# Side-chain replacements in an antibody against a yippee-like protein

The target is a yippee-like protein from the Ustilaginaceae, a family of smut fungi; the sequence may cover only one domain.

Target sequence: MSSVSSPASSSSSNWSSIPPSSSCAAPIVSMLDWLPESAPRYVCADCGTHLALQDELISKSFSGRDGKAYLFSSTLNTTLGAKEDRHLLTGIHTVCDLACKGCAKTLGWYYCKAWDSSQKYKEGKSIMEKVNLTKVNAW

The binder is an antibody Fv, made of heavy and light variable domains.

Starting design: VH: QVQLKESGPGLVAPSQSLSITCTVSGFSLTDYYVNWVRQPPGKGLEWLGMIWNDGITHYNSALKSRLSISKDNSKSQVFLKMNSLHTDDTARYYCARLTRDSLDYWGQGTTLTVSS VL: DIQMTQSPASLSASVGETVTITCRASGNIKNSLAWYQQKQGKSPQLLVYYASKLADGVPSRFSGSGSGTQYSLKINSLQPEDFGSYYCQHHSRGTITFGGGTKLEIK

Predicted structure:
């Protein structure tokens, strides 16, 4: 727990059971260039790219490399790197690095697979480190 | 194993164009940004630009008007084009892979000499 | 854009000594900083990412530290293979910026 991560759940409107691909392919809402200005959101702290609705936040109780990390059910304007197995305190997880599509900044990671059945709720969800996020209120 | 290898013309006249190819293996260009960096003789490192899967590019603002980066994912190749060469463009040119905000693998570089 | 100021520009030291190289950013870079080693005639190699994480295969005598605008690379007990040039690097807003470099020479 202390090194990297804690768990999460997924919510994407067209999310279904999908076989793994050669990279961590997630249903990406990144086809949207922006979120409504009236919607509370998180944006990239570096470039301002819209990354998630605040309503997609599941938990603030995760840890990243530079402090707190937040678990989101879905993100937009993000890209996934190659699959990588990591040995976490909660068992082996297959993850992809998650990066900002607007500026290539590494934001956190995406859970492709949790090998321990007790950790399966993380699958399909994204961690973004707090340091990489700016919270933007509705107005 | 992850490898990057640059190939270019070696010697070019001023005012001409440079075209350098970076051939990668051991990873997919759909998963990583690839960067171009140059180093004039006896001097430090200068970042030129990078390219991502969907064609998004970023360039060094001082050189942006002369640079074009493109790629061919199926051939595992990234291309650097630089126009209107000056003798100041003489340098060793590297390609490198971006991971976690850093360049974890570099090619061996190819030397460009711009000489009249 | 963030500018990176690296010091010293050159440094002479003996095998077995401990040296420290410093990199200062023009604004808070929140530990988004890497260190590279470049031996004479070779490509740069990643030593440290995220300010303090050692890249795979890097000896533990190398360490990175710092926060905010001030960062350091420390090399304990210099070995003959450690002589060469060192660069810091930051990445933000699609831009990569290198420090000016430090040439580490054998005394």
């Amino acid at each position: 727990m202390s090194s990297v991560s804690s768990p999460a759940s997924s919510s994407s409107s067209n999310w279904s059971s999908i076989p793994p691909s050669s990279s961590c392919a997630a249903p990406i809402v990144s086809m949207l260039d922006w979120l409504p200005e009236s919607a509370p959101r998180y944006v990239c702290a570096d470039c301002g790219t819209h990354l998630a609705l605040q309503d997609e936040l599941i938990s603030k109780s995760f840890s990243g490399r530079d402090g707190k990390a937040y678990l989101f059910s879905s993100t937009l304007n993000t890209t996934l790197g190659a699959k990588e197995d990591r040995h976490l305190l909660t068992g082996i997880h297959t993850v992809c690095d998650l990066a900002c599509k607007g500026c290539a900044k590494t934001l956190g990671w995406y859970y492709c697979k949790a090998w321990d059945s007790s950790q399966k709720y993380k699958e399909g969800k994204s961690i973004m480190e707090k340091v990489n996020l700016t919270k933007v209120n509705a107005w | 194993q992850v490898q990057l290898k640059e190939s270019g013309p070696g010697l070019v006249a001023p005012s001409q164009s440079l075209s350098i190819t970076c051939t990668v293996s051991g990873f997919s260009l759909t998963d990583y940004y690839v960067n171009w960096v140059r180093q004039p003789p006896g001097k430090g490192l200068e970042w030129l630009g990078m390219i991502w899967n969907d064609g998004i590019t970023h360039y060094n603002s001082a050189l942006k008007s002369r640079l074009s980066i493109s790629k061919d994912n199926s051939k595992s190749q990234v291309f650097l084009k630089m126009n209107s060469l000056h003798t100041d463009d003489t340098a060793r040119y590297y390609c490198a892979r971006l991971t976690r905000d850093s360049l974890d693998y570099w090619g061996q570089g190819t030397t460009l000499t711009v000489s009249s | 854009d963030i500018q990176m100021t690296q010091s010293p520009a050159s440094l002479s030291a003996s095998v077995g000594e401990t040296v420290t190289i410093t990199c200062r950013a023009s604004g808070n870079i929140k530990n988004s900083l890497a260190w590279y080693q470049q031996k004479q005639g070779k490509s740069p190699q990643l030593l440290v990412y995220y300010a303090s994480k050692l890249a795979d295969g890097v000896p533990s005598r190398f360490s990175g530290s710092g926060s905010g605008t001030q960062y350091s690379l420390k090399i304990n007990s210099l070995q003959p293979e450690d002589f060469g040039s060192y660069y810091c690097q930051h990445h933000s807003r699609g831009t990569i910026t290198f420090g000016g470099g430090t040439k580490l020479e054998i005394k």

The site combines helix residues such as I28 and V131, strand residues such as T79, E84 and D97, and several loops, including K101 to T106. Binder residues carry H: (heavy) or L: (light), and target residues have no prefix. Numbering runs sequentially along each chain.

All structures and binding outcomes here are computed, not measured. Each variant is made from, and compared with, the working design, the best so far.

## H:H58F

Problem: Is H:H58F, in CDR-H2, likely to strengthen binding?

Solution: Yes, a large gain is predicted. Histidine hydrogen-bonds to the G102 backbone, whereas phenylalanine packs against I28, G102 and C103. H:W52 also reaches L80, while H:D54 loses its salt bridge to K101. Nonpolar packing seems to outweigh the lost polar contacts. The working design takes on H:F58.

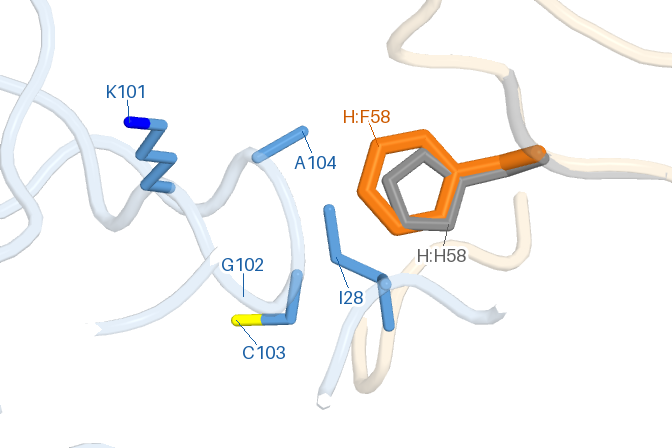
H:H58F near I28 and K101 to A104, the old binder laid onto the new pose, with the old side chain gray, the new orange and target residues blue. The close-ups each come from a single predicted structure, whose polar contacts are dashed; a bond that most other predictions lack is treated as absent in the text.

## L:H91D

Problem: Does L:H91D, in CDR-L3, undermine what the working design does well?

Solution: Yes, severely, in the prediction. Histidine hydrogen-bonds to the C103 backbone and rests against A104, while its own backbone bonds to K105. With aspartate, no reliable pose emerges. A short, charged side chain probably cannot replace the ring here.

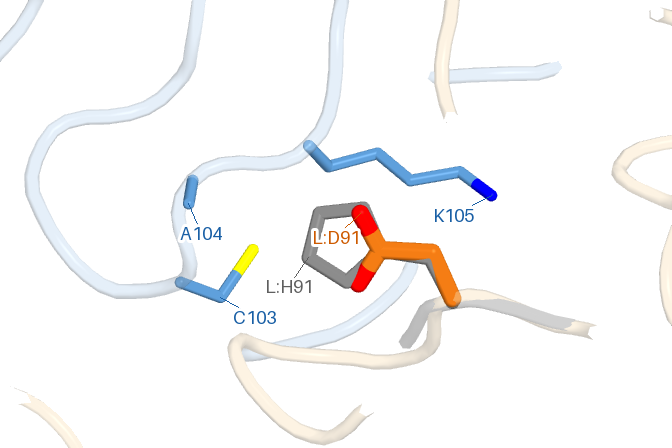
L:H91D near C103, A104 and K105, laid onto the earlier pose.

## L:K30Y and L:N31Y

Problem: With L:K30Y and L:N31Y in CDR-L1, would you expect a stronger or weaker binder?

Solution: Much weaker, as modelled. L:Y30 lies against V131 as lysine did, and L:Y31 presses on D66, which asparagine only grazed. However, the pose shifts and H:W52 loses L80. The added bulk may displace the binder, though neither replacement can be blamed alone.

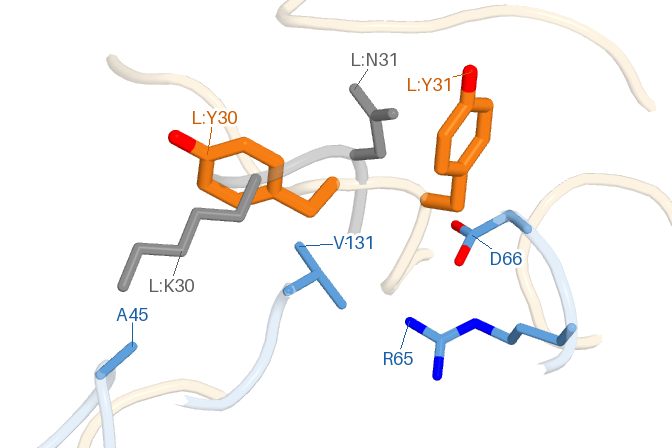
L:K30Y and L:N31Y with A45, R65, D66 and V131.

## H:D54H and H:D101Y

Problem: Are H:D54H in CDR-H2 and H:D101Y in CDR-H3 likely to strengthen binding?

Solution: No, they probably weaken it greatly. H:D54 merely brushes M31, but H:D101 packs and forms a salt bridge with K105 and hydrogen-bonds to the T106 backbone. The variant has no dependable pose. Losing the salt bridge is a plausible cause, but the pair does not isolate it.

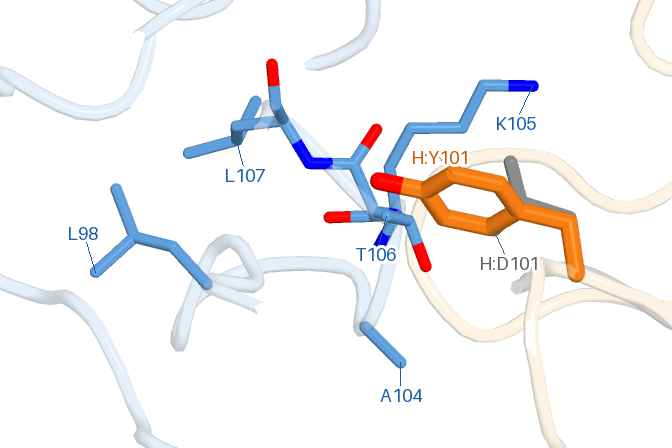
H:D101Y near L98 and A104 to L107, laid onto the earlier pose.

## H:W52I

Problem: Does H:W52I, in CDR-H2, undermine the working design?

Solution: No, predicted binding keeps pace. Tryptophan covers T79 and L80; the smaller isoleucine only skims T79, K101 and A104. In the shifted pose, H:Y33 hydrogen-bonds to T79, H:N53 bonds to the L80 backbone, and H:D54 regains K101. These contacts may offset the lost packing. With no clear gain, tryptophan stays.

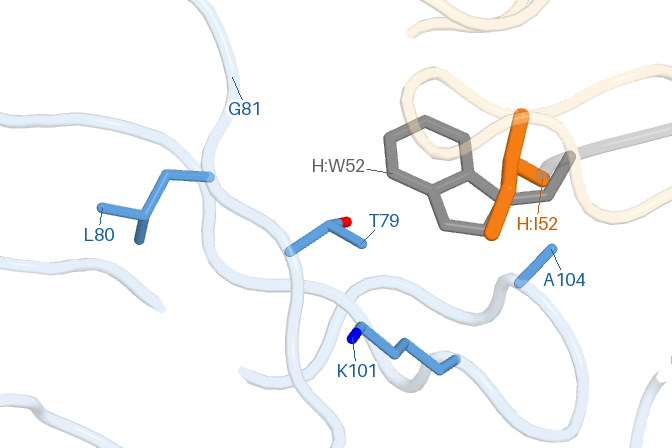
H:W52I with T79, L80, G81, K101 and A104.

## L:R93S

Problem: Would L:R93S, in CDR-L3, give a stronger or weaker binder?

Solution: A far weaker one is predicted. Both residues hydrogen-bond to the D46 backbone, but serine loses arginine's packing against D46, and the pose moves. The hydrogen bond alone appears insufficient; arginine's length, and perhaps its charge near an acid, may matter.

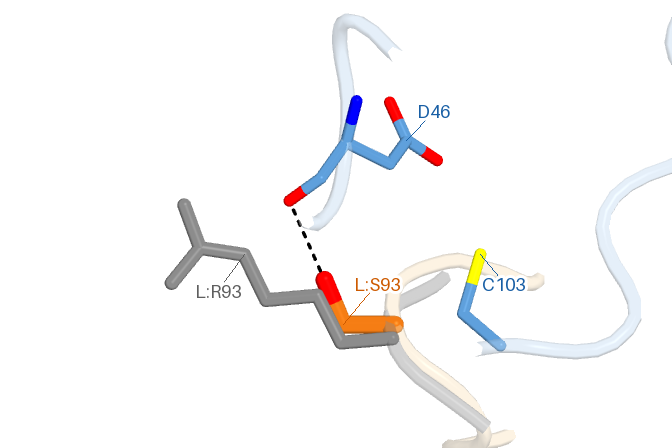
L:R93S with D46 and C103.

## H:D101N

Problem: Is H:D101N, in CDR-H3, likely to strengthen binding?

Solution: No, a steep loss is predicted. Aspartate pairs with K105 and accepts a hydrogen bond from the T106 backbone; asparagine yields no trustworthy pose. The two are nearly the same size, so the negative charge is probably what counts.

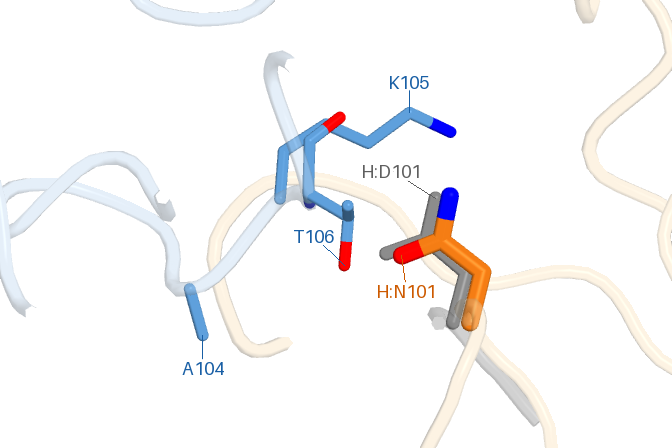
H:D101N near A104, K105 and T106, laid onto the earlier pose.

## H:D31T

Problem: Does H:D31T, in CDR-H1, undermine the working design?

Solution: Yes, predicted binding falls. Threonine lies against G81 and A82 just as aspartate does, but the pose shifts and H:W52 loses L80. Its branch close to the backbone may fit poorly against this loop.

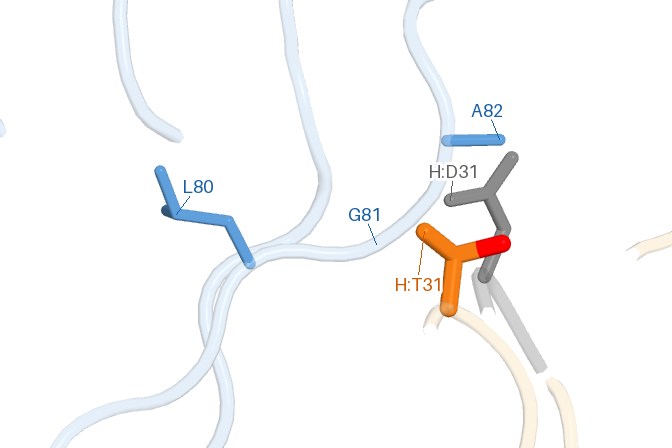
H:D31T with L80, G81 and A82.

## H:Y33I

Problem: With H:Y33I in CDR-H1, would you expect a stronger or weaker binder?

Solution: Much weaker, by prediction. Tyrosine packs against A104, and with isoleucine the model finds no convincing pose. A shorter, branched side chain probably cannot supply the ring's reach and flat surface.

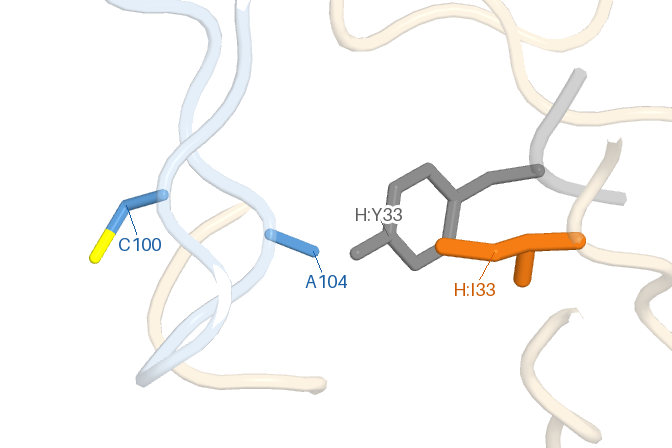
H:Y33I with C100 and A104.

## H:F58K

Problem: Is H:F58K, in CDR-H2, likely to strengthen binding?

Solution: No, it probably weakens it. Phenylalanine covers I28, G102 and C103, while lysine hardly reaches G102. H:W52 moves from T79 and L80 to C103 and A104, H:M50 loses A104, and H:Y33 gains a hydrogen bond to T79. As with histidine, a more polar residue seems to suit this patch less well.

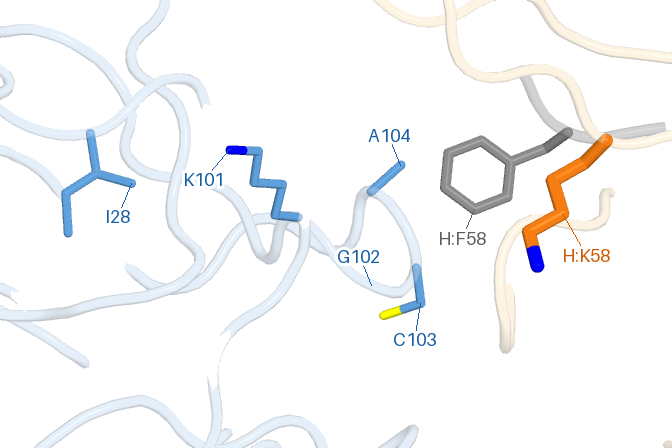
H:F58K with I28 and K101 to A104.

## H:Y32F and H:D54Y

Problem: Do H:Y32F in CDR-H1 and H:D54Y in CDR-H2 undermine the working design?

Solution: Yes, the predicted loss is large. H:F32 keeps tyrosine's contact with A82, and H:Y54, like aspartate, only grazes M31. H:W52 loses L80, but these small differences do not explain the drop or show which replacement causes it.

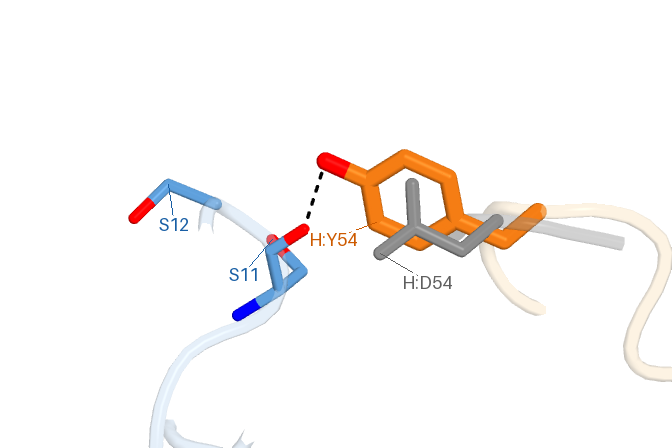
H:D54Y with S11 and S12.

## H:R100G

Problem: Would H:R100G, in CDR-H3, give a stronger or weaker binder?

Solution: Far weaker, as computed. Arginine forms salt bridges with E84 and D97 and packs against D97, despite the positive R65 and R86 nearby. Glycine leaves no reliable pose, probably because it removes this anchor and loosens the loop.

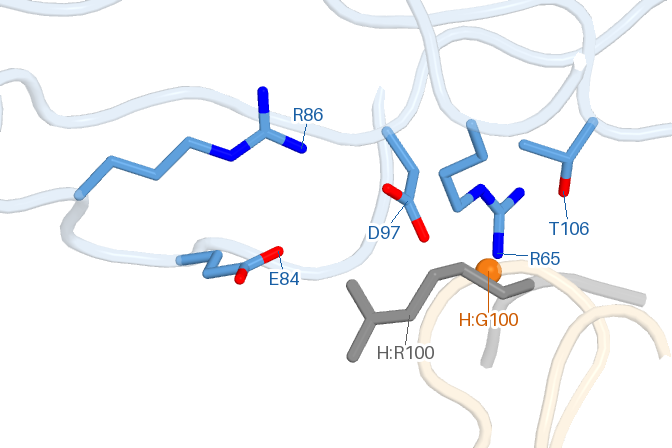
H:R100G with R65, E84, R86, D97 and T106.

## L:R93H

Problem: Is L:R93H, in CDR-L3, likely to strengthen binding?

Solution: No, it probably weakens it sharply. Arginine lies against D46 and bonds to its backbone; histidine gives no credible pose. Like serine, histidine is shorter and mostly uncharged, which suggests a need for reach, positive charge or both.

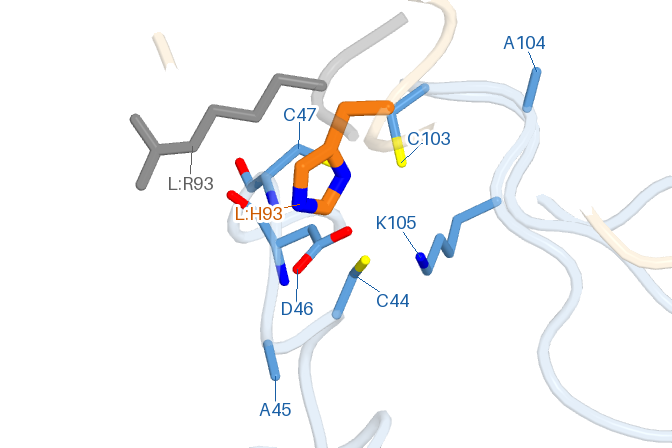
L:R93H near C44 to C47 and C103 to K105, laid onto the earlier pose.

## H:D31G and H:W52Y

Problem: Do H:D31G in CDR-H1 and H:W52Y in CDR-H2 undermine the working design?

Solution: No, they build on it, with stronger predicted binding. Glycine gives up most of aspartate's contact with G81 and A82. Tyrosine keeps tryptophan's packing on T79 and trades packing on L80 for a hydrogen bond to its backbone. H:R100 also sits farther from the like-charged R65. The new bond and reduced repulsion may help, but neither replacement can take sole credit. Both join the working design.

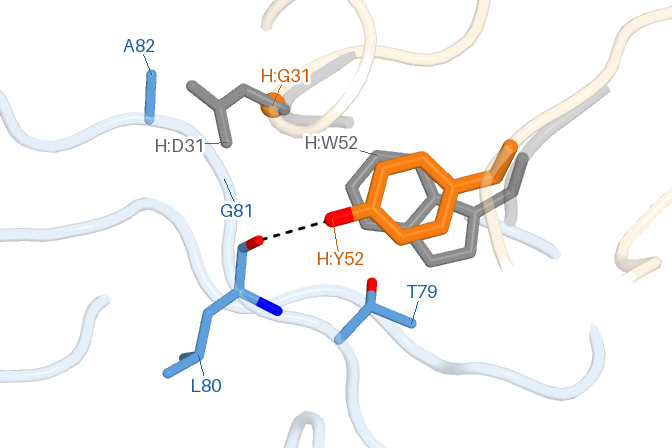
H:W52Y and H:D31G with T79, L80, G81 and A82.

## L:G94A

Problem: With L:G94A in CDR-L3, would you expect a stronger or weaker binder?

Solution: Much weaker, the prediction says. Glycine makes a backbone-to-backbone hydrogen bond with C103, whereas alanine only packs against it. Even a methyl group may block the close approach or backbone shape this bond needs.

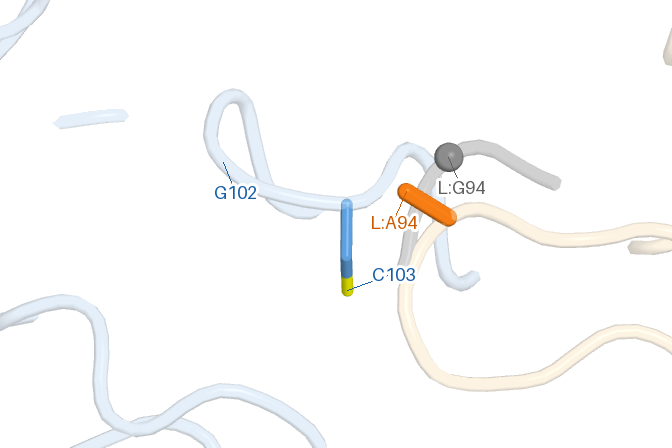
L:G94A with G102 and C103.

## H:G55M

Problem: Is H:G55M, in CDR-H2, likely to strengthen binding?

Solution: No, it probably weakens it. Glycine lightly touches M31; methionine finds no lasting contact, and neighbouring H:I56 loses I28. Glycine may permit a turn that holds H:I56 in place.

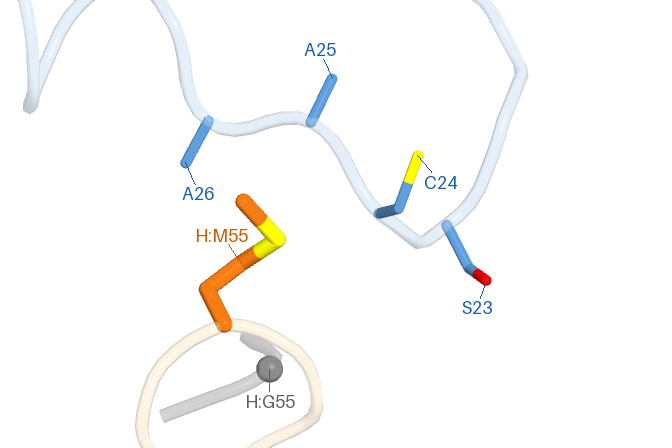
H:G55M near S23 to A26, with the old binder laid onto the new pose.

## L:Y50L

Problem: Does L:Y50L, in CDR-L2, undermine the working design?

Solution: No, predicted binding improves. Leucine packs against R65 as tyrosine did, but the pose shifts. H:G31 gains a backbone-to-backbone hydrogen bond with A82, and H:R100 now packs against R65, despite their like charges. The smaller side chain may let the heavy chain settle closer. L:L50 is kept.

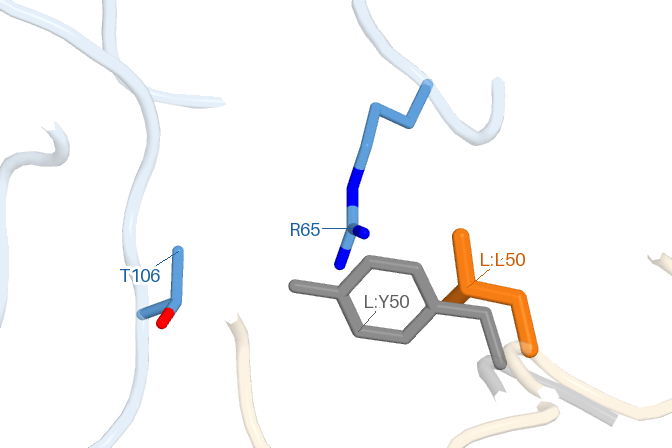
L:Y50L with R65 and T106.

## The resulting design

The best design overall carries H:H58F, H:D31G, H:W52Y and L:Y50L. Its modelled interface is confident, and it is predicted to bind far better than the start.

Final design: VH: QVQLKESGPGLVAPSQSLSITCTVSGFSLTGYYVNWVRQPPGKGLEWLGMIYNDGITFYNSALKSRLSISKDNSKSQVFLKMNSLHTDDTARYYCARLTRDSLDYWGQGTTLTVSS VL: DIQMTQSPASLSASVGETVTITCRASGNIKNSLAWYQQKQGKSPQLLVYLASKLADGVPSRFSGSGSGTQYSLKINSLQPEDFGSYYCQHHSRGTITFGGGTKLEIK

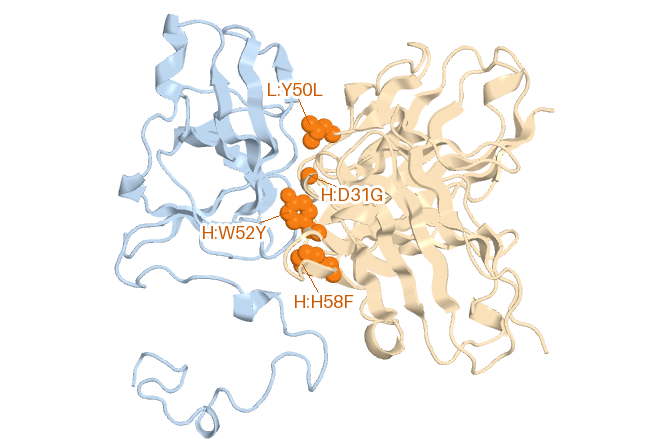
The whole final complex, target pale blue and binder pale orange, with side chains that differ from the start as orange spheres.

## What this target wants

The predictions favor a close fit along the target's K101 to T106 loop: an acid at H:101 for K105, histidine at L:91 and glycine at L:94 for the C103 backbone, and tyrosine at H:33 against A104. They also favor arginine at H:100 for E84 and D97, and at L:93 against D46.

Around this core, they favor a nonpolar ring at H:58 over I28, G102 and C103, leucine at L:50 beside R65, and glycine at H:55. Glycine at H:31 and tyrosine at H:52 suit T79 to A82, though they are supported only as a pair.

The predictions argue against removing the charges at H:100, H:101 or L:93, adding charge at L:91 or H:58, enlarging H:55 or L:94, and placing tyrosines at L:30 and L:31 together.